The target is a bacterial DUF4258 domain-containing protein, possibly one domain of it: MNIEFSRHALRRIKLYGISESDVKKIIAKSKKLNKGYNEIIEPVPNFKYPIKVVLTREDDYLTIITAYPLKRGLK

The starting binder is a nanobody (VHH): QVQLQESGGGLVQPGGSLRLSCAASGRTSSIFADSWFRQAPGKEREFVAVANWEIGRTFYADSVQGRFTVSRDDAKNTVYLQMNSLKPEDTAVYYCAIELLDDDGVIYQYWGQGTQVTVSS

The site on the target spans helical residues (His8, Arg11, Arg12, Tyr16), strand residues (including Tyr37, Lys52, Val54, Ile65, Thr66, Tyr68 and Pro69) and loops (Tyr49 and Leu70 to Lys75). Numbering is sequential along each chain, with no antibody scheme, and residues are the binder's unless marked as the target's.

All structures are predictions, and the binding outcomes drawn from them are computed, not measured. Each step modifies the incumbent, the best design so far, and its replacements are kept only if they bring a predicted gain.

## Step 1: positions 107 and 108

Changing both isoleucine 107 and tyrosine 108 to glutamine in CDR3 is predicted to impair binding severely. Ile107 lies against target Tyr68 and Leu70, and its backbone hydrogen-bonds to that of target Lys71, which Tyr108 also contacts. The variant sits differently, with Gln107 bonding to target Arg12, Tyr16 and Thr66, and Gln108 to target Lys75. These bonds apparently cannot compensate for the lost backbone pairing and nonpolar contact.

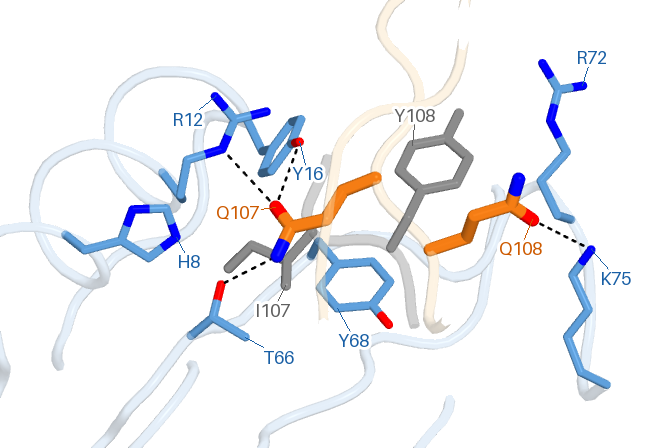
Gln107 and Gln108 (orange) and the old side chains (gray, laid onto the new pose) near target Arg12, Tyr16, Tyr68 and Lys75 (blue). These views use one predicted model apiece and draw its polar contacts as dashes; a bond that most other predictions lack is treated as absent in the text.

## Step 2: positions 55, 57 and 108

Isoleucine 55 to leucine and arginine 57 to valine in CDR2, with tyrosine 108 to aspartate, give a large predicted loss. The variant cannot be placed reliably. Ile55's fit against target His8 and Ile65, or Tyr108's against target Lys71, may matter more than Arg57, which only grazes the target.

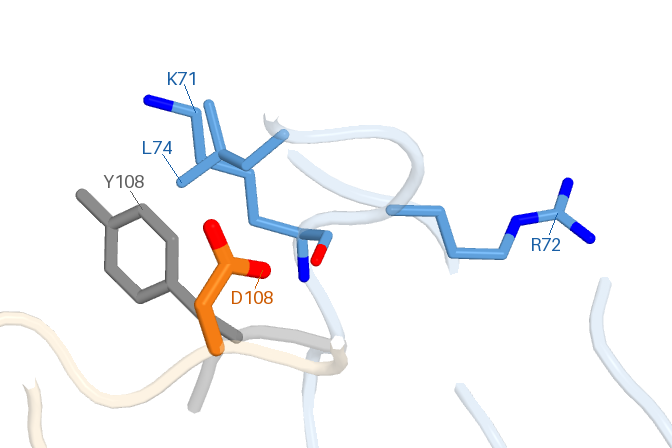
Tyrosine 108 to aspartate, overlaid on the earlier pose, with target Lys71, Arg72 and Leu74.

## Step 3: positions 32, 35 and 54

With phenylalanine 32 to aspartate and serine 35 to alanine in CDR1, plus glutamate 54 to aspartate in CDR2, the predicted effect is strongly negative. No dependable pose emerges. Phe32 rests against target Arg12 and Tyr68, while Glu54 forms a salt bridge with that arginine and bonds to target His8 and Thr66. Short aspartates plausibly fill neither role; Ser35 has little contact to lose.

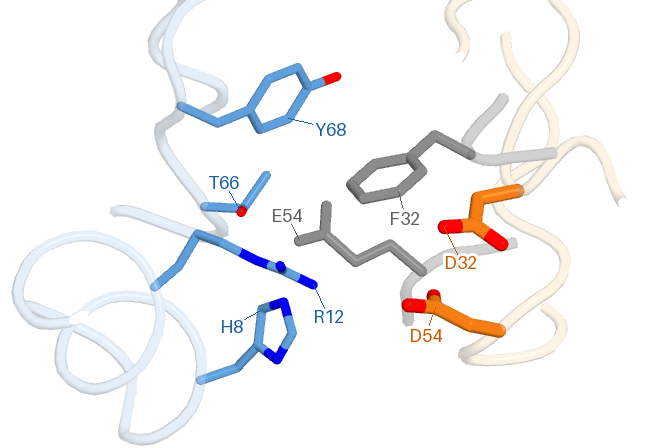
Aspartates 32 and 54, overlaid on the earlier pose, with target His8, Arg12, Thr66 and Tyr68.

## Step 4: positions 54 and 108

The variant carrying glutamate 54 to tryptophan and tyrosine 108 to proline is expected to be a weaker binder. Trp54 gives up the salt bridge and hydrogen bonds, and Pro108 scarcely reaches target Lys71. New contacts from Val106 and Ile107 around target Pro69 seem insufficient compensation.

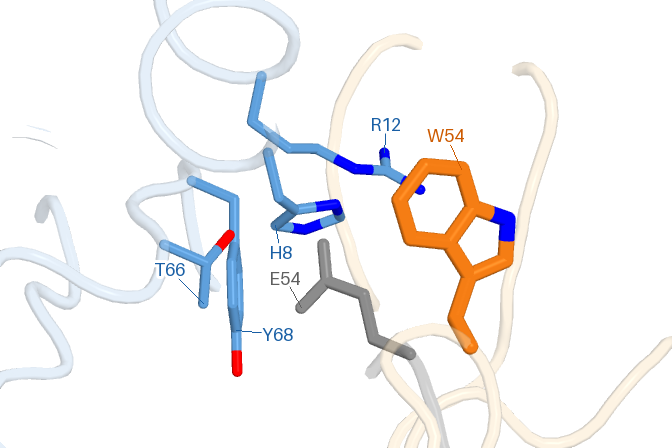
Glutamate 54 to tryptophan, with target His8, Arg12, Thr66 and Tyr68.

## Step 5: positions 32, 59 and 107

Phenylalanine 32 to tyrosine, phenylalanine 59 to valine in CDR2 and isoleucine 107 to valine are together predicted to be damaging. Tyr32 hydrogen-bonds to target Arg12, and both valines keep their predecessors' partners. However, framework Phe47 leaves target Tyr37 and Ile55 slips from target His8 toward Thr66, suggesting that smaller side chains loosen the fit.

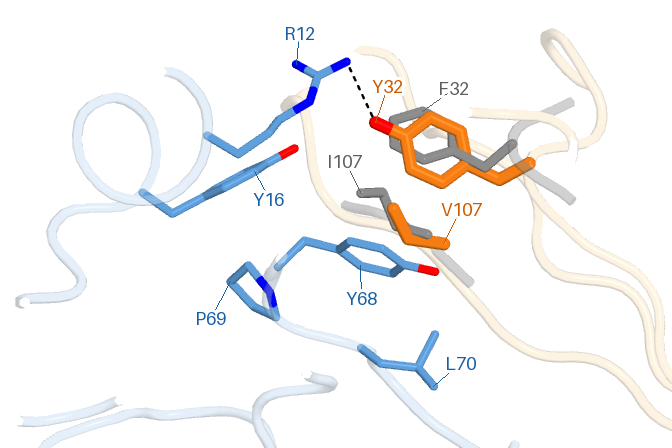
Val107 and Tyr32 replacements, with target Arg12, Tyr68 and Leu70.

## Step 6: positions 32 and 59

Phenylalanine 32 to methionine with phenylalanine 59 to arginine is predicted to impair binding greatly. The pose becomes uncertain. Both replacements remove a ring from an aromatic partner, target Tyr68 and Tyr37 respectively, and flexible or charged chains may cover those surfaces poorly.

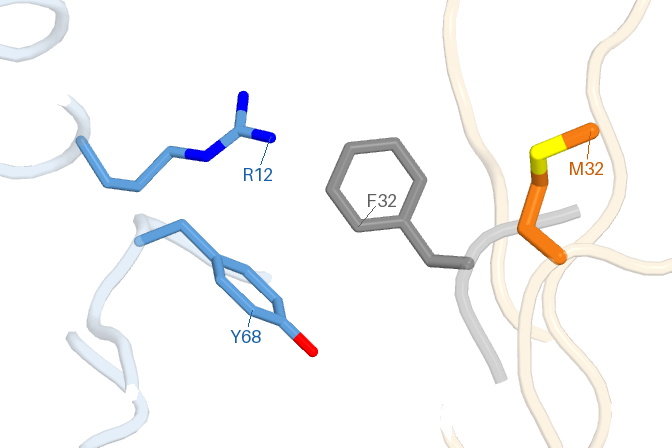
Phenylalanine 32 to methionine, overlaid on the earlier pose, with target Arg12 and Tyr68.

## Step 7: positions 50, 54 and 57

Valine 50 to phenylalanine, glutamate 54 to alanine and arginine 57 to histidine, all in CDR2, bring a predicted loss. Phe50 keeps target Tyr37 and adds target Val54, and His57 settles against target Ile65. Ala54 forfeits the glutamate's polar bonds, a possible cost, although crowding by the new rings cannot be excluded.

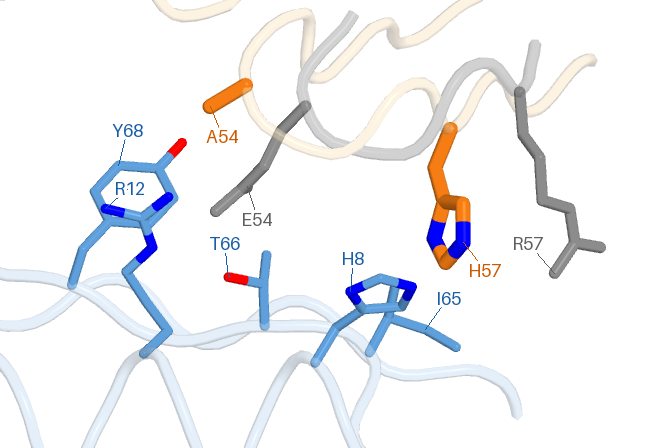
Ala54 and His57 replacements, with target His8, Arg12, Ile65 and Thr66.

## Step 8: positions 30, 52 and 101

Serine 30 to arginine in CDR1, asparagine 52 to phenylalanine in CDR2 and leucine 101 to glutamate in CDR3 are predicted to improve binding. The old residues make little or no contact. Phe52 now covers target Tyr37 and Val54, Glu101 forms a salt bridge with target Arg12, and the Gly105 backbone bonds to target Tyr16. These additions probably outweigh Glu54's lost bond to target His8 and the like charge that Arg30 places near target Arg12. All three replacements enter the new incumbent.

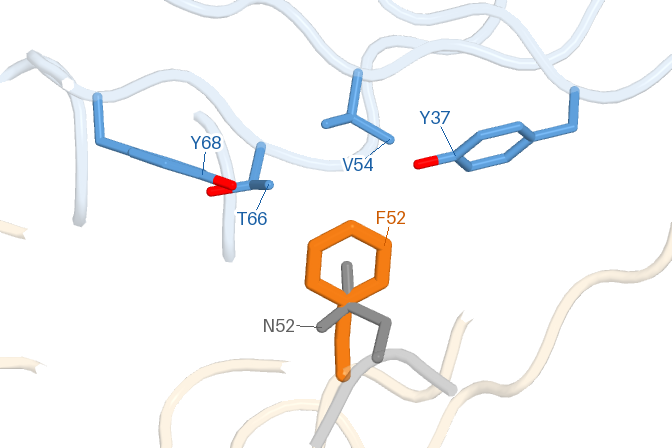
Asparagine 52 to phenylalanine, with target Tyr37, Val54, Thr66 and Tyr68.

## Step 9: positions 30 and 52

Arginine 30 to threonine with phenylalanine 52 to valine is expected to make a much weaker binder. Thr30 has no stable contact, and Val52 falls short of target Tyr37 and Val54. The Glu101 salt bridge and Gly105 hydrogen bond also disappear, so any relief of charge repulsion seems outweighed by wider disruption.

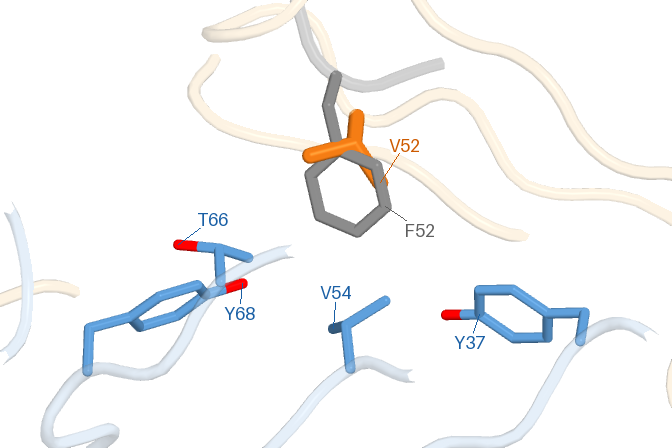
Phenylalanine 52 to valine, with target Tyr37, Val54, Thr66 and Tyr68.

## Step 10: positions 32 and 52

Phenylalanine 32 to tyrosine with phenylalanine 52 to valine is predicted to be tolerated, with about no net change. Val52 again loses the ring's contacts, but Tyr32 stays against target Arg12 and Tyr68 while bonding to target His8 and Thr66. Either the hydroxyl offsets the loss, or Arg30 matters more in step 9 than its contacts suggest. The incumbent stands.

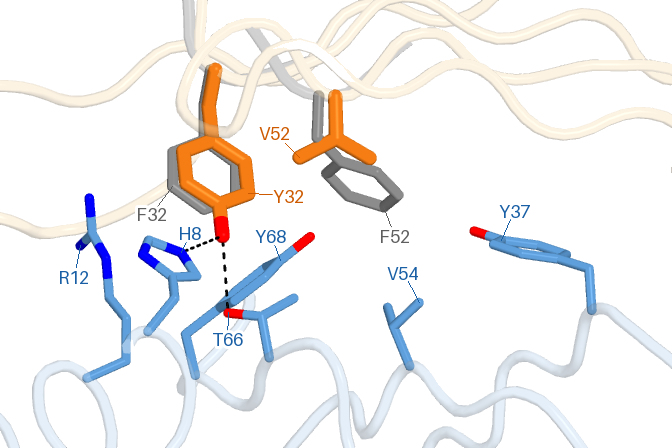
Tyr32 and Val52 replacements, with target His8, Arg12, Tyr37 and Thr66.

## Step 11: positions 30, 52 and 107

For arginine 30 to leucine, phenylalanine 52 to threonine and isoleucine 107 to alanine, the predicted effect is sharply negative. Leu30 and Thr52 find no lasting partner, and Ala107 keeps its backbone bond but loses target Leu70. The pose shifts, parting Phe32 and Glu101 from target Arg12. Reduced nonpolar bulk may contribute.

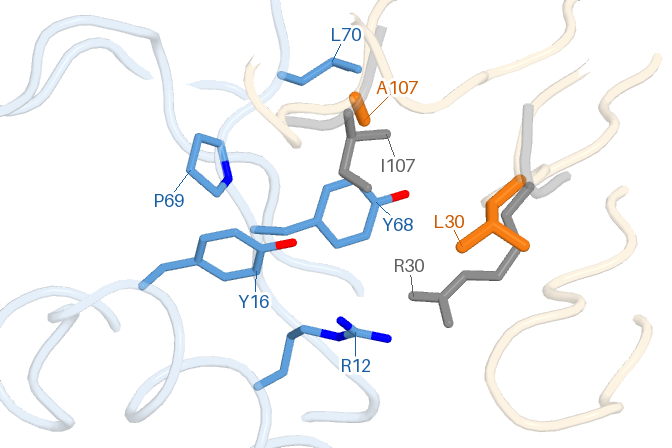
Ala107 and Leu30 replacements, with target Arg12, Tyr68 and Leu70.

## Step 12: positions 55 and 110

Isoleucine 55 to valine, with tyrosine 110 to lysine in CDR3, is predicted to impair binding. Val55 retains target His8 but loses target Thr66, and Lys110 drops a marginal contact with target Leu74. The Glu101 and Gly105 bonds also vanish. Extra positive charge may suit the target's basic tail poorly, but the contacts do not establish a cause.

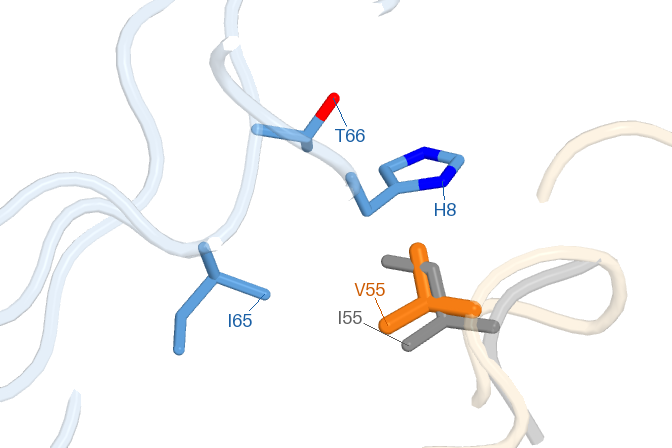
Isoleucine 55 to valine, with target His8, Ile65 and Thr66.

## Step 13: positions 52 and 54

Phenylalanine 52 to tyrosine with glutamate 54 to lysine leaves predicted binding about level. Tyr52 preserves the ring contacts and adds a hydrogen bond to target Tyr37. Lys54 exchanges a salt bridge for a like charge near target Arg12, and Phe32 loses that arginine. Glu54 thus seems dispensable here, perhaps because Glu101 also pairs with the arginine or Tyr52 compensates. Neither replacement is kept.

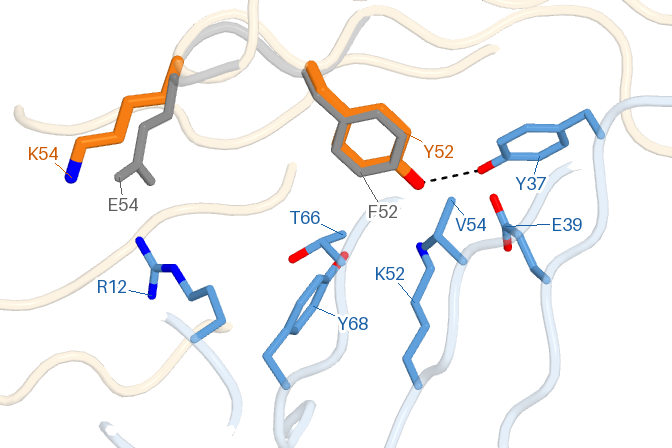
Tyr52 and Lys54 replacements, with target Arg12, Tyr37 and Val54.

## Step 14: positions 32, 52 and 110

Combining phenylalanine 32 to aspartate, phenylalanine 52 to tyrosine and tyrosine 110 to histidine yields a predicted loss. Tyr52 behaves as in step 13, and His110 has no stable contact. Asp32 loses target Tyr68 and only brushes target Arg12, while the Glu101 and Gly105 bonds break. Opposite charge appears a poor substitute for a ring here.

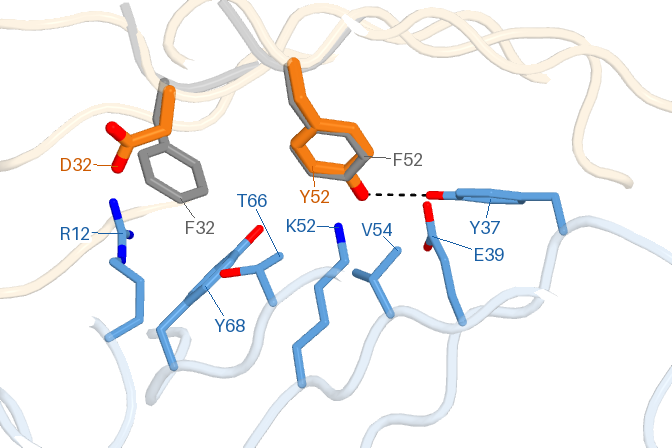
Tyr52 and Asp32 replacements, with target Arg12, Tyr37, Val54 and Tyr68.

## Step 15: positions 32, 55 and 107

Phenylalanine 32 to leucine, isoleucine 55 to serine and isoleucine 107 to leucine are predicted to be highly damaging. Leu32 and Ser55 both disengage, and Leu107 trades target Leu70 for target Tyr16 and Pro69. The Glu101 and Gly105 bonds are again absent. Side-chain shape seems to matter as well as nonpolar character.

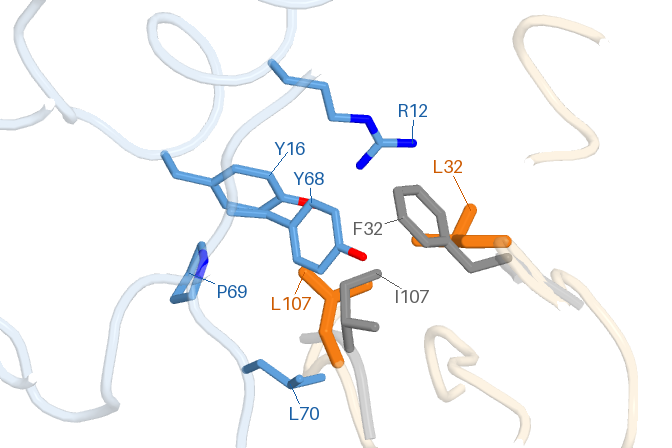
Leu107 and Leu32 replacements, with target Arg12, Tyr16, Tyr68 and Pro69.

## Step 16: positions 99 and 109

Glutamate 99 to tyrosine and glutamine 109 to histidine, both in CDR3, are expected to give a far weaker binder. No reliable placement is found. Glu99 forms a salt bridge with target Lys52 and a hydrogen bond to target Tyr68, while Gln109 lies along target Leu70 to Arg72. A bulky, neutral tyrosine cannot supply that charge pair, which may explain the result, though His109 could contribute.

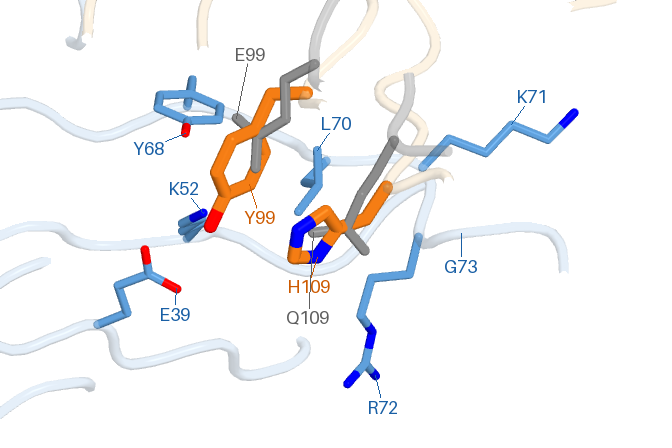
Tyr99 and His109, overlaid on the earlier pose, with target Lys52, Tyr68, Leu70 and Arg72.

## Step 17: positions 30, 107 and 109

Arginine 30 to tyrosine, isoleucine 107 to tyrosine and glutamine 109 to glutamate produce a large predicted loss. Tyr107 bonds to target Arg12 and Tyr16, Glu109 forms a salt bridge with target Arg72, and Tyr30 has no lasting contact. Both CDR3 residues leave target Leu70, Phe32 leaves target Arg12, and the Gly105 bond is lost. As in step 1, new polar bonds seem not to repay disturbed packing.

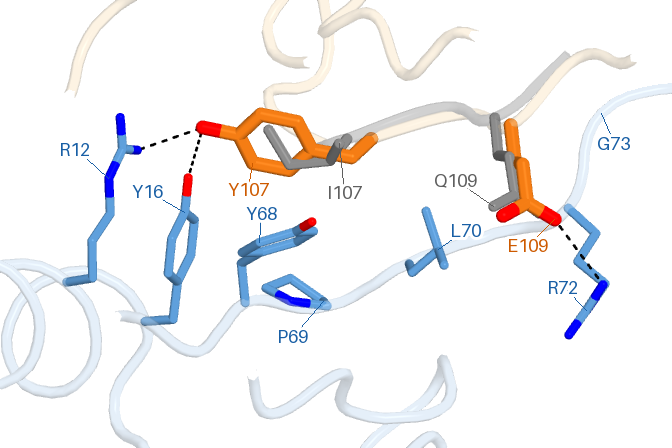
Tyr107 and Glu109 replacements, with target Arg12, Tyr16, Leu70 and Arg72.

## Step 18: positions 32 and 106

Phenylalanine 32 to tyrosine, with valine 106 to glutamine in CDR3, is predicted to be advantageous. Tyr32 keeps target Arg12 and Tyr68 and hydrogen-bonds to target His8 and Thr66. Gln106 keeps target Tyr49 and bonds to the backbone of target Pro69, while Phe52 gains target Thr66. Both replacements add polar bonds while preserving their packing, a plausible basis for the gain, and both are kept.

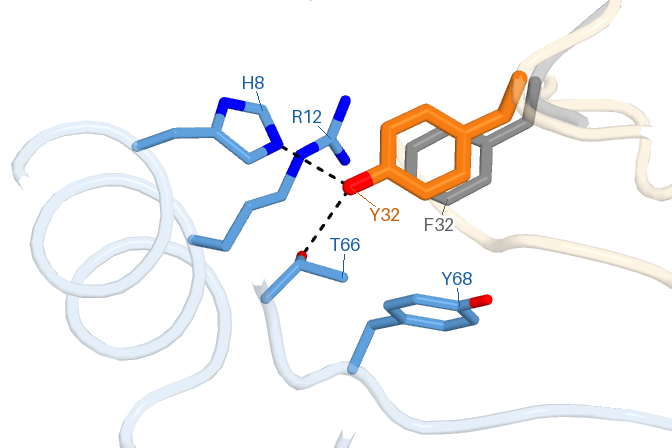
Phenylalanine 32 to tyrosine, with target His8, Arg12, Thr66 and Tyr68.

## The final design and the target's preferences

The best design overall comes from step 18: QVQLQESGGGLVQPGGSLRLSCAASGRTSRIYADSWFRQAPGKEREFVAVAFWEIGRTFYADSVQGRFTVSRDDAKNTVYLQMNSLKPEDTAVYYCAIELEDDDGQIYQYWGQGTQVTVSS

It carries Arg30, Tyr32, Phe52, Glu101 and Gln106, has a confidently modelled interface, and is expected to be a much stronger binder than the start.

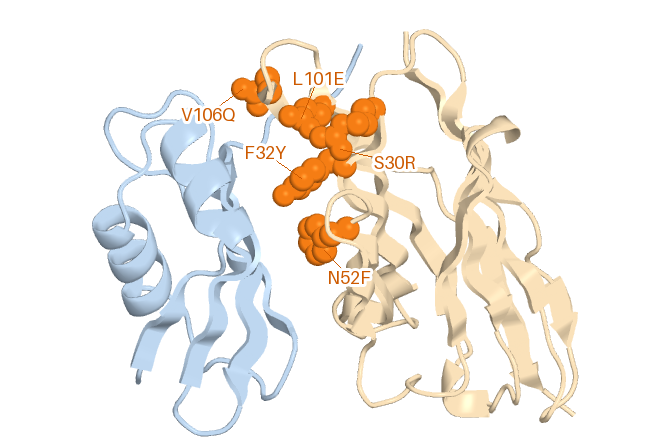
The final complex, with the target pale blue, the binder pale orange and side chains changed from the start as orange spheres.

Every step changes several residues, so individual preferences remain inferences. The predictions favor an aromatic ring at position 32 against target Arg12 and Tyr68, with tyrosine also reaching target His8 and Thr66. They favor nonpolar cover of target Tyr37 by Phe47, Val50, Phe52 and Phe59, although valine at 52 is tolerated alongside Tyr32, and isoleucine at 55 against target His8.

In CDR3, they favor glutamates at 99 and 101, paired with target Lys52 and Arg12, and glutamine at 106. Ile107, Tyr108 and Gln109 should lie along the target loop, preserving the backbone pairing with target Lys71. Glu54 appears more negotiable once Glu101 is present. Arg30 is best retained, although its contacts do not explain why.

The predictions disfavor non-aromatic residues at 32 and 59, other side chains in place of Ile55 or Ile107, and new polar bonds gained at the expense of existing packing.